Scientist: The target is a polymerase nucleotidyl transferase domain-containing protein from Actinomycetota.

Target sequence: MDLRPGLHLDDEALAEFAVRNGIRRLSLFGSALRDDFGPDSDVDLLVEFEPDRIPGLLQIAAMELELEHLVGRQVELRTYDDLSRQFRDDVVRSARPLHAA

Starting minibinder: SSEYMKAEIRIVIKAFVSVLLGKDEDPEELEKKFRILMKVLKKMKERNLKIFVETEDFTPEQIEKLKEYFESQGFEVYIKDGYLILRYRKPNQ

Predicted structure:
Amino acid sequence: MDLRPGLHLDDEALAEFAVRNGIRRLSLFGSALRDDFGPDSDVDLLVEFEPDRIPGLLQIAAMELELEHLVGRQVELRTYDDLSRQFRDDVVRSARPLHAA
Amino acid sequence: SSEYMKAEIRIVIKAFVSVLLGKDEDPEELEKKFRILMKVLKKMKERNLKIFVETEDFTPEQIEKLKEYFESQGFEVYIKDGYLILRYRKPNQ
């Protein structure tokens, strides 16, 4: 799938990654949805894990590194609870779904 | 979750000491471990987490190198009761 012009993500690779890592939902948010996304911009992903498969910080960092290989950009993986209380409901509302189990 | 965080950090710190010493690792695996460590440190700074690292596993020289490194990254570092204790404070205090 094209996350935006010039930024591609293989649907099958993403689905395999999500199943392997217990990801229930994965969505695009942040600057990748806007016109100010540039060559050095990070790709921000909102993730929901299966309740019995919540990873630790080391596992999340490893997932980000693998996603960076798939996307070709630096990736930040955020849960709902990681987001600012002021903005997190707006983020969820405007996020673009990429995967759902 | 506090116990989970401590165990996770111990694994990361041991991998980091291996990187600092430049020993026993495939260069590509060392780079991956280093990038993972940097991501974990960034997340800890963002969450203001306190880290406890048992000093028993390290020489006094290794402990000093760890202290210098973490201080250079903006952490407050304390050594007390067999622990290296790391804490990041937001600079806008």

Colleague: All structures and outcomes here are computed predictions, and none has been measured experimentally.

Scientist: The first mutation is K39Y, in the binder's second helix. What does it replace, and how does it fare?

Colleague: K39 lies against target A61 and E64 and forms salt bridges with E64 and E68. The mutant ranks worse and has no reliable pose, probably because tyrosine cannot pair a charge with those glutamates. The starting design remains the template, the best so far, on which each mutant is built.

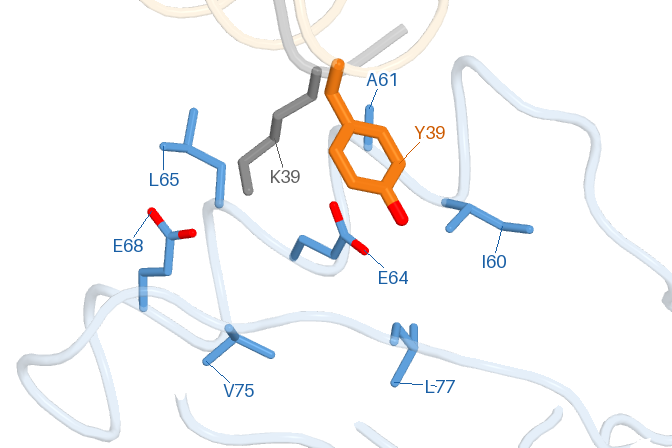
K39Y overlaid on the earlier pose near target A61, E64 and E68, with the old side chain gray, the new one orange and target residues blue. The close-ups each come from a single predicted structure, whose polar contacts are dashed; the text follows the consensus of the predictions, so the two can differ.

Scientist: In the binder's first helix, E8 touches target G56, L57 and L58 and hydrogen-bonds to the L57 backbone. What does E8K do?

Colleague: It is predicted to be tolerated, ranking about level, and the template keeps E8. Lysine retains only the L58 contact, which suggests that neither the negative charge nor the hydrogen bond is essential in this design.

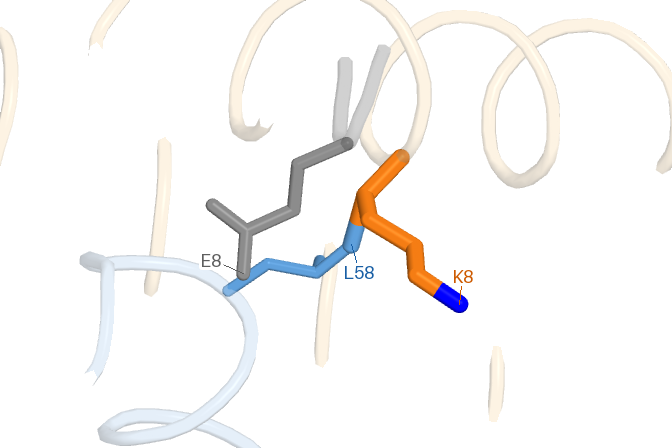
E8K beside target L58, with the old binder overlaid on the new pose.

Scientist: What about I36V with K39P, both in the second helix?

Colleague: I36 rests against target A62, and K39 pairs with E64 and E68. Predicted affinity decreases, and the binder's placement becomes uncertain. Proline removes the charge and tends to break helices, making it a plausible cause, though the smaller valine may contribute.

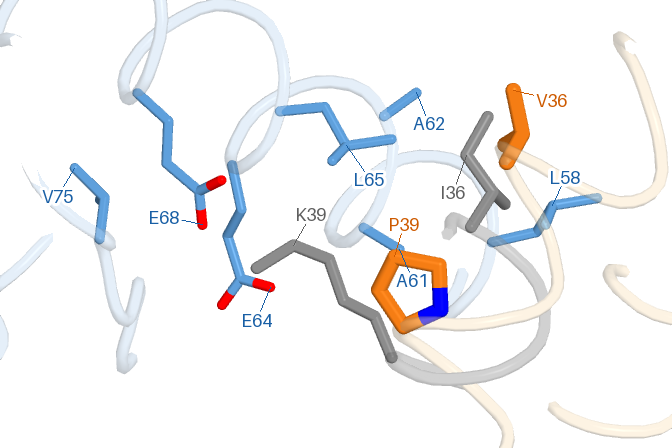
K39P and I36V near target A61, A62, E64 and E68.

Scientist: And K39S alone, putting a small polar residue opposite those target glutamates?

Colleague: The modelled interaction gets weaker, with no dependable pose. Since small serine and bulky tyrosine both fall short, the likely problem is losing a positive charge on a long, flexible arm.

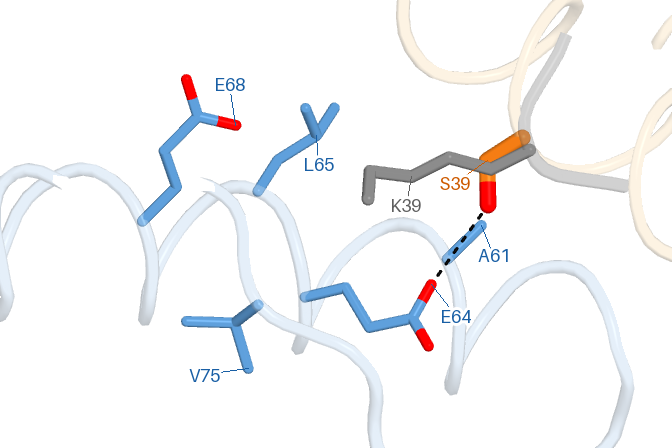
K39S near target A61, E64 and E68.

Scientist: Next come R35F and R47E. What do these second-helix arginines touch, and what happens?

Colleague: R35 contacts target L65 and pairs with E68, while R47 pairs with target D82. This mutant is less likely to bind, by the model, and its contacts are unresolved. Neither replacement can keep its salt bridge, and E47 might repel D82, but their effects cannot be separated.

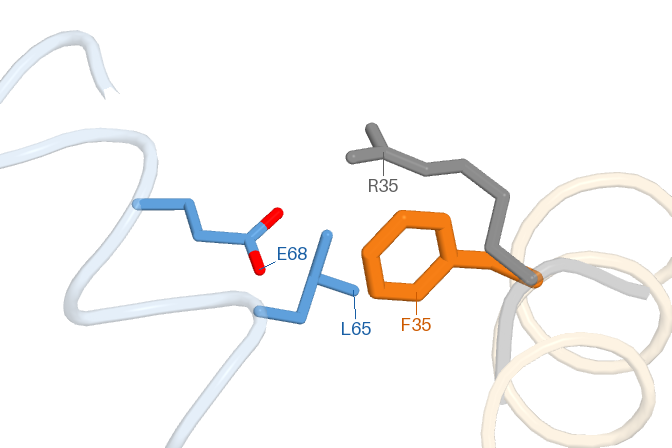
R35F beside target L65 and E68.

Scientist: How about E8D, K39R and M44P together?

Colleague: E8 holds the target's L57 backbone, K39 bridges E64 and E68, and M44 in the second helix just grazes L57. The combination is predicted to be damaging and gives no trustworthy pose. Proline could distort the helix, so this says little about whether arginine alone could serve at binder position 39.

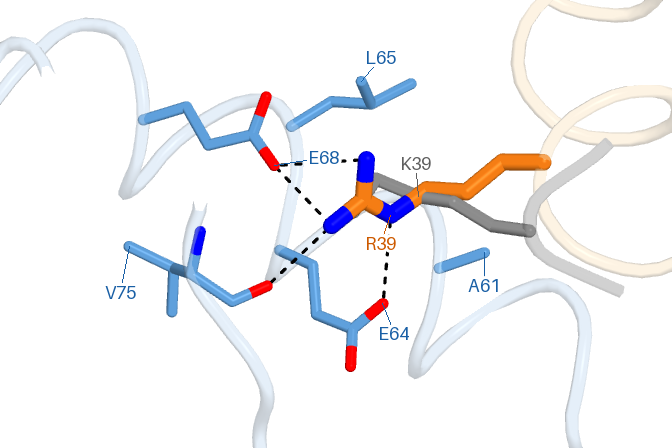
K39R near target E64, L65 and E68.

Scientist: R35K with R47L changes the arginines that pair with target E68 and D82. How does that compare?

Colleague: It ranks better and becomes the template. K35 only brushes target L65, L47 has no lasting target contact, and binder M5 loses its contact with L57. Those losses don't explain the gain, but they suggest the arginines' salt bridges are dispensable.

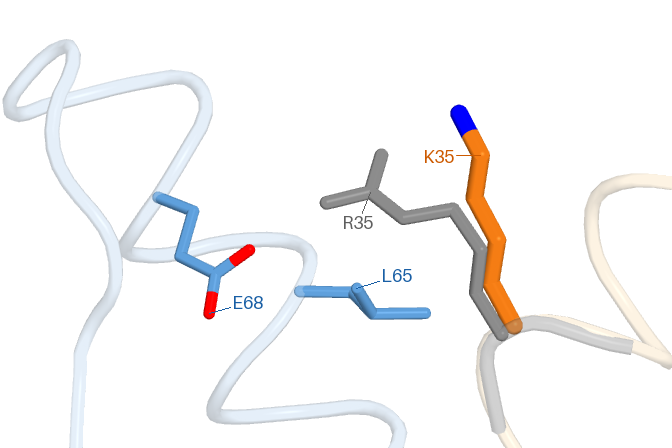
R35K beside target L65 and E68.

Scientist: On that template, what do E8Q and L37A do?

Colleague: E8 sits against target G56 and L57, still bonded to the L57 backbone, and L37 in the second helix skims target L58. Predicted affinity decreases, with no clear placement. Given the earlier tolerance of E8K, alanine may be weakening the binder's own packing, although neither mutation is isolated.

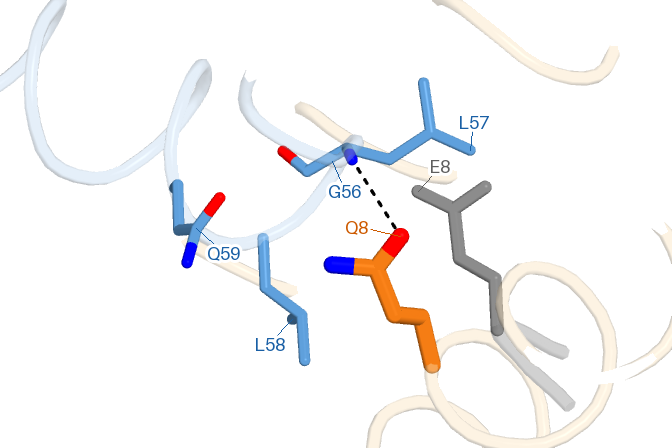
E8Q near target G56, L57 and L58.

Scientist: And E8F combined with K39H?

Colleague: E8 has those same contacts. K39 now lies along target A61, E64 and L65, pairs with E64 and E68, and hydrogen-bonds to the V75 backbone. The mutant ranks far worse and lacks a credible pose. Histidine is shorter and mostly neutral, so it probably cannot maintain that network, and the phenylalanine may add to the cost.

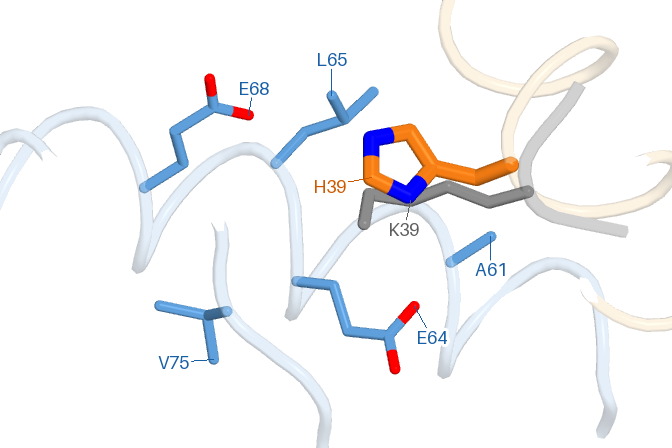
K39H near target E64, E68 and V75.

Scientist: Binder I36 currently touches target A62 and L65. What happens with I36Y?

Colleague: The modelled interaction gets weaker. Tyrosine keeps those contacts and reaches target A61, while binder K43 ends up near the like-charged target R78. Perhaps the larger ring shifts how the helices meet, so an added contact need not mean a better fit.

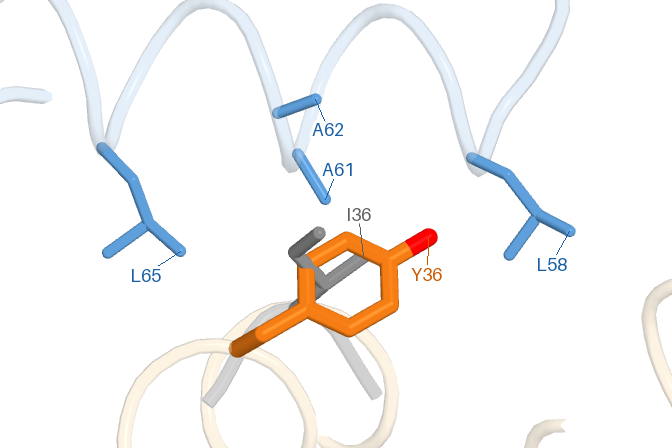
I36Y near target A61, A62 and L65.

Scientist: What about E8I, K35M and K43R?

Colleague: E8 bonds to the target's L57 backbone, K35 lightly touches L65, and K43 in the second helix forms a salt bridge with target E64. This mutant is much less likely to bind, by the model. Its pose is too uncertain to show why, and no single mutation can take the blame.

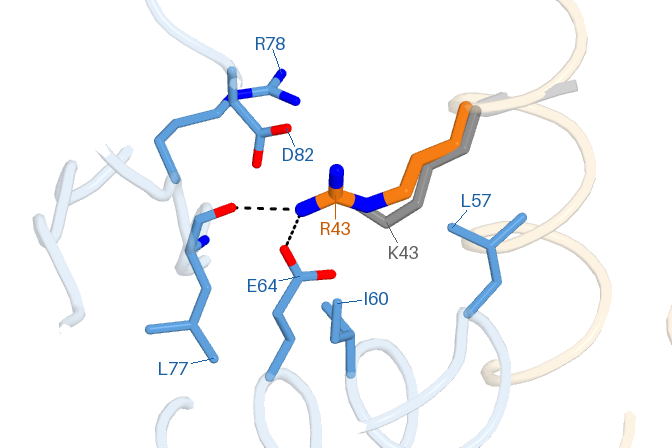
K43R near target E64, L77, R78 and D82.

Scientist: Binder E46, late in the second helix, pairs with target R78. How does E46W fare?

Colleague: It ranks worse. Tryptophan lies against R78 in place of the salt bridge. The lost charge pairing, the added bulk or both could be responsible.

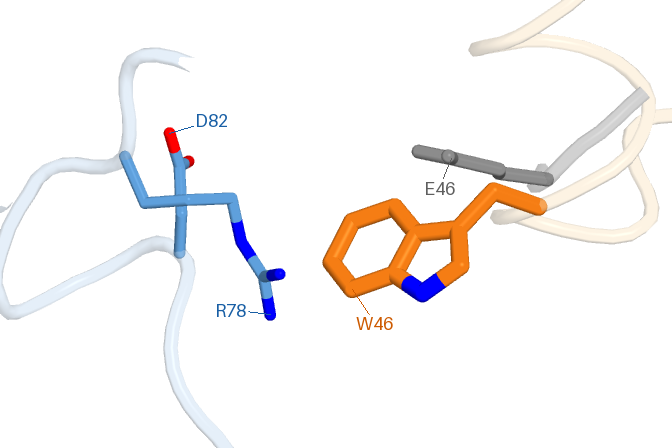
E46W near target R78 and D82, with the old binder overlaid on the new pose.

Scientist: Now take K35V, I36M and K42R, all along the second helix.

Colleague: K35 grazes target L65, I36 meets A62 and L65, and K42 pairs with target E76. Predicted affinity decreases sharply, and no reliable arrangement emerges. Valine suits helices poorly, and the other mutations reshape contacting side chains, so any of them might contribute.

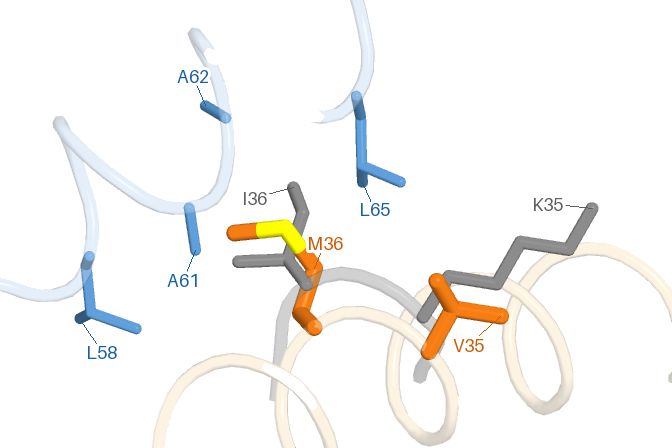
I36M and K35V near target A61, A62 and L65.

Scientist: K42A, K43Y and E46I replace the binder's partners for target E76, E64 and R78, respectively. What is the result?

Colleague: The modelled interaction gets much weaker, leaving the pose undefined. None of the new side chains can form a salt bridge, so this stretch of helix probably stops complementing the charged surface opposite.

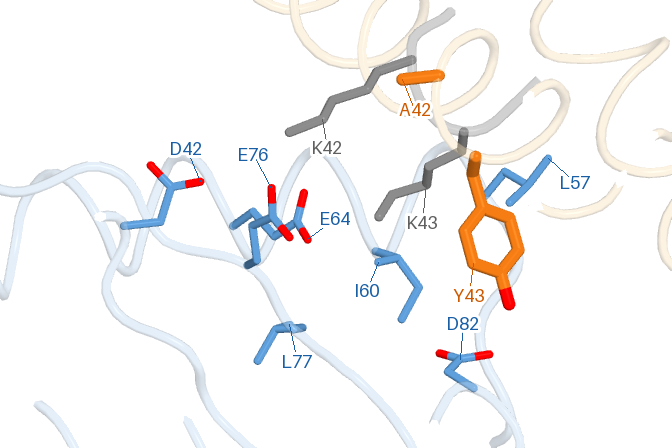
K43Y and K42A overlaid on the earlier pose near target D42, E64 and E76.

Scientist: What if E8K comes with K43S?

Colleague: In the template, E8 contacts target G56 and L57, and K43 pairs with E64. The combination is predicted to be severely damaging, with no dependable contacts to inspect. E8K alone is tolerated in the starting design, which points toward the loss of the long, positive K43, though the template has changed since then.

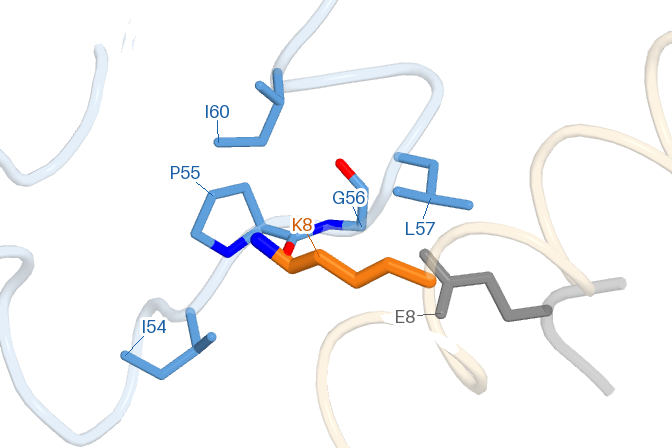
E8K overlaid on the earlier pose near target P55, G56 and L57.

Scientist: And E8N, L37K and K42H?

Colleague: E8 bonds to the target's L57 backbone, L37 has a marginal contact with L58, and K42 pairs with E76. The mutant ranks far worse and cannot be placed with confidence. Lysine may disturb hydrophobic packing at binder position 37, and histidine may lose the salt bridge, but the individual costs are unknown.

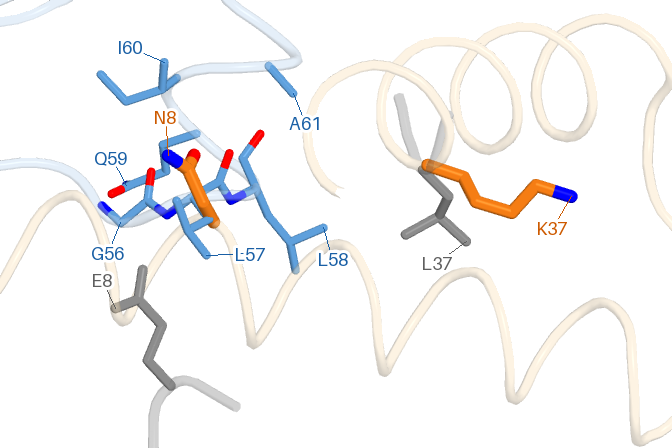
E8N and L37K overlaid on the earlier pose near target G56, L57 and L58.

Scientist: How do M38Q, K43R and E46S fare together?

Colleague: M38, also in the second helix, has no persistent target contact, while K43 pairs with target E64 and E46 with R78. Predicted affinity increases greatly, and this becomes the template. R43 keeps the E64 salt bridge, adds one to target D82 and hydrogen-bonds to the L77 backbone, despite lying near the positive R78. Q38 and S46 make no stable target contacts, and binder Y4 gains a hydrogen bond to the target's P55 backbone.

Arginine's broad guanidinium group can engage several partners at once, which may explain the gain. Still, K43R also appears in the much poorer mutant with E8I and K35M, so the accompanying mutations matter and it cannot take sole credit.

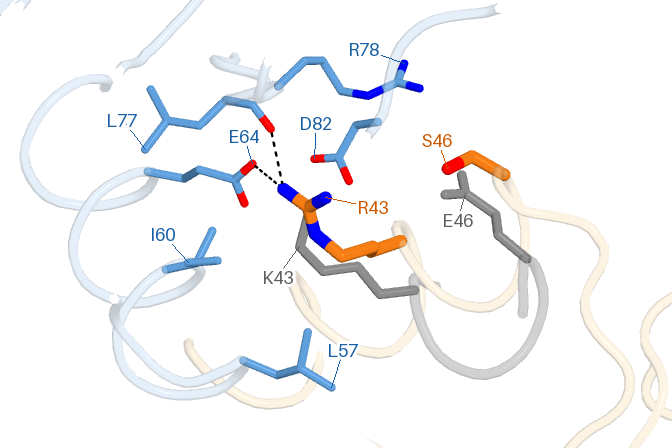
K43R and E46S near target E64, L77, R78 and D82.

Scientist: In this template, binder K42 forms a salt bridge with target D42. What does K42F do?

Colleague: By the model, the mutant is less likely to bind, so K42 stays. Phenylalanine rests against target E76 and the salt bridge is gone. A neutral ring seems a poor match for the acidic patch formed by target D42 and E76.

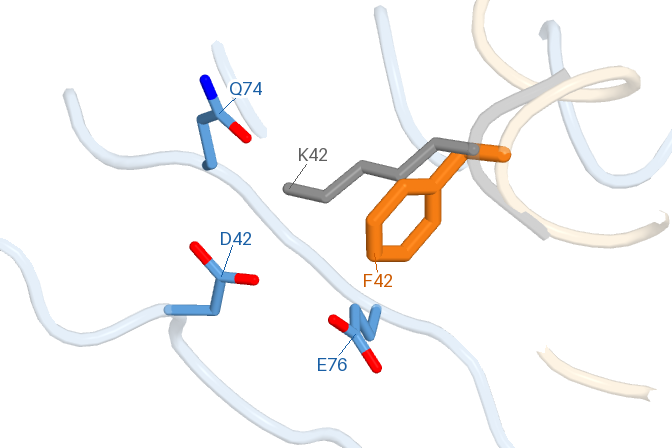
K42F near target D42, Q74 and E76.

Scientist: M5 sits in a loop near the binder's N-terminus, now without a consistent target contact. What about M5S?

Colleague: It is predicted to be advantageous and is carried forward. S5 makes no lasting contact either, but binder S2 gains a hydrogen bond to target D82, and binder Y4 and R43 settle against L57. Y4 gives up its bond to target P55, and binder A15 and I36 lose contact with L58. The benefit looks indirect, perhaps because a small polar residue lets the loop rearrange.

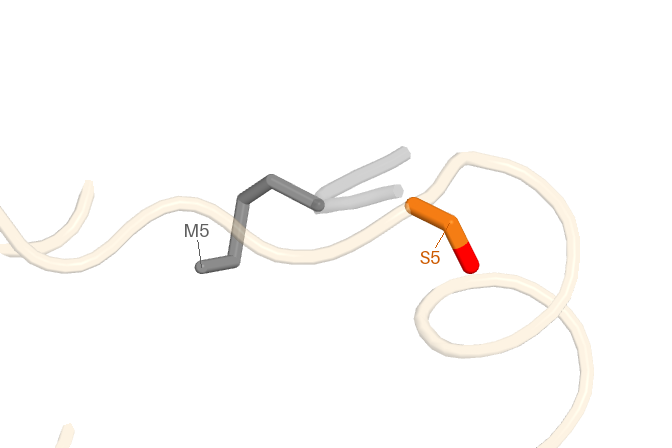
M5S, with no target residue close enough to be drawn.

Scientist: Which design is best overall?

Colleague: That last mutant, which carries M5S, R35K, M38Q, K43R, E46S and R47L. It ranks far better than the starting design, and its interface is predicted with confidence.

Final sequence: SSEYSKAEIRIVIKAFVSVLLGKDEDPEELEKKFKILQKVLKRMKSLNLKIFVETEDFTPEQIEKLKEYFESQGFEVYIKDGYLILRYRKPNQ

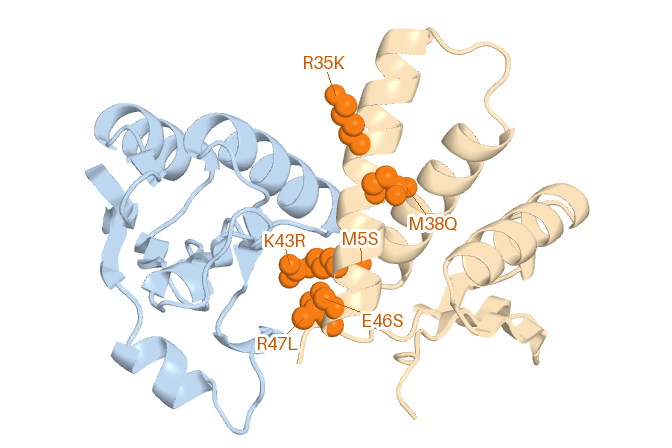
The final complex, with the target pale blue, the binder pale orange and side chains that differ from the start as orange spheres.

Scientist: So what does this target want from a binder?

Colleague: The predictions favor long, positive side chains along the binder's second helix, facing the target's acidic residues. The clearest cases are lysine at 39, reaching target E64, E68 and the V75 backbone, and lysine at 42, pairing with target D42 and E76. Position 43 also appears to need a positive residue. In the final model, its arginine pairs with target D82 rather than E64, bonds to the L77 backbone and lies against L57 and I60.

Around these, binder Y4 and V12 provide hydrophobic cover for target L57, with V12 also meeting L58. Binder E8 bonds to the L57 backbone, though lysine is tolerated there in the starting design. The small, polar S46 hydrogen-bonds to target R78, and L47 rests against R78 and D82, but neither mutation is assessed alone. At binder position 5, the predictions prefer serine to methionine.

They disfavor neutral replacements at binder positions 39 and 42 and large aromatic rings at 36 and 46. Less certainly, since the evidence comes from combined mutations, they also argue against removing the charge at 43, replacing L37 or putting proline in the second helix.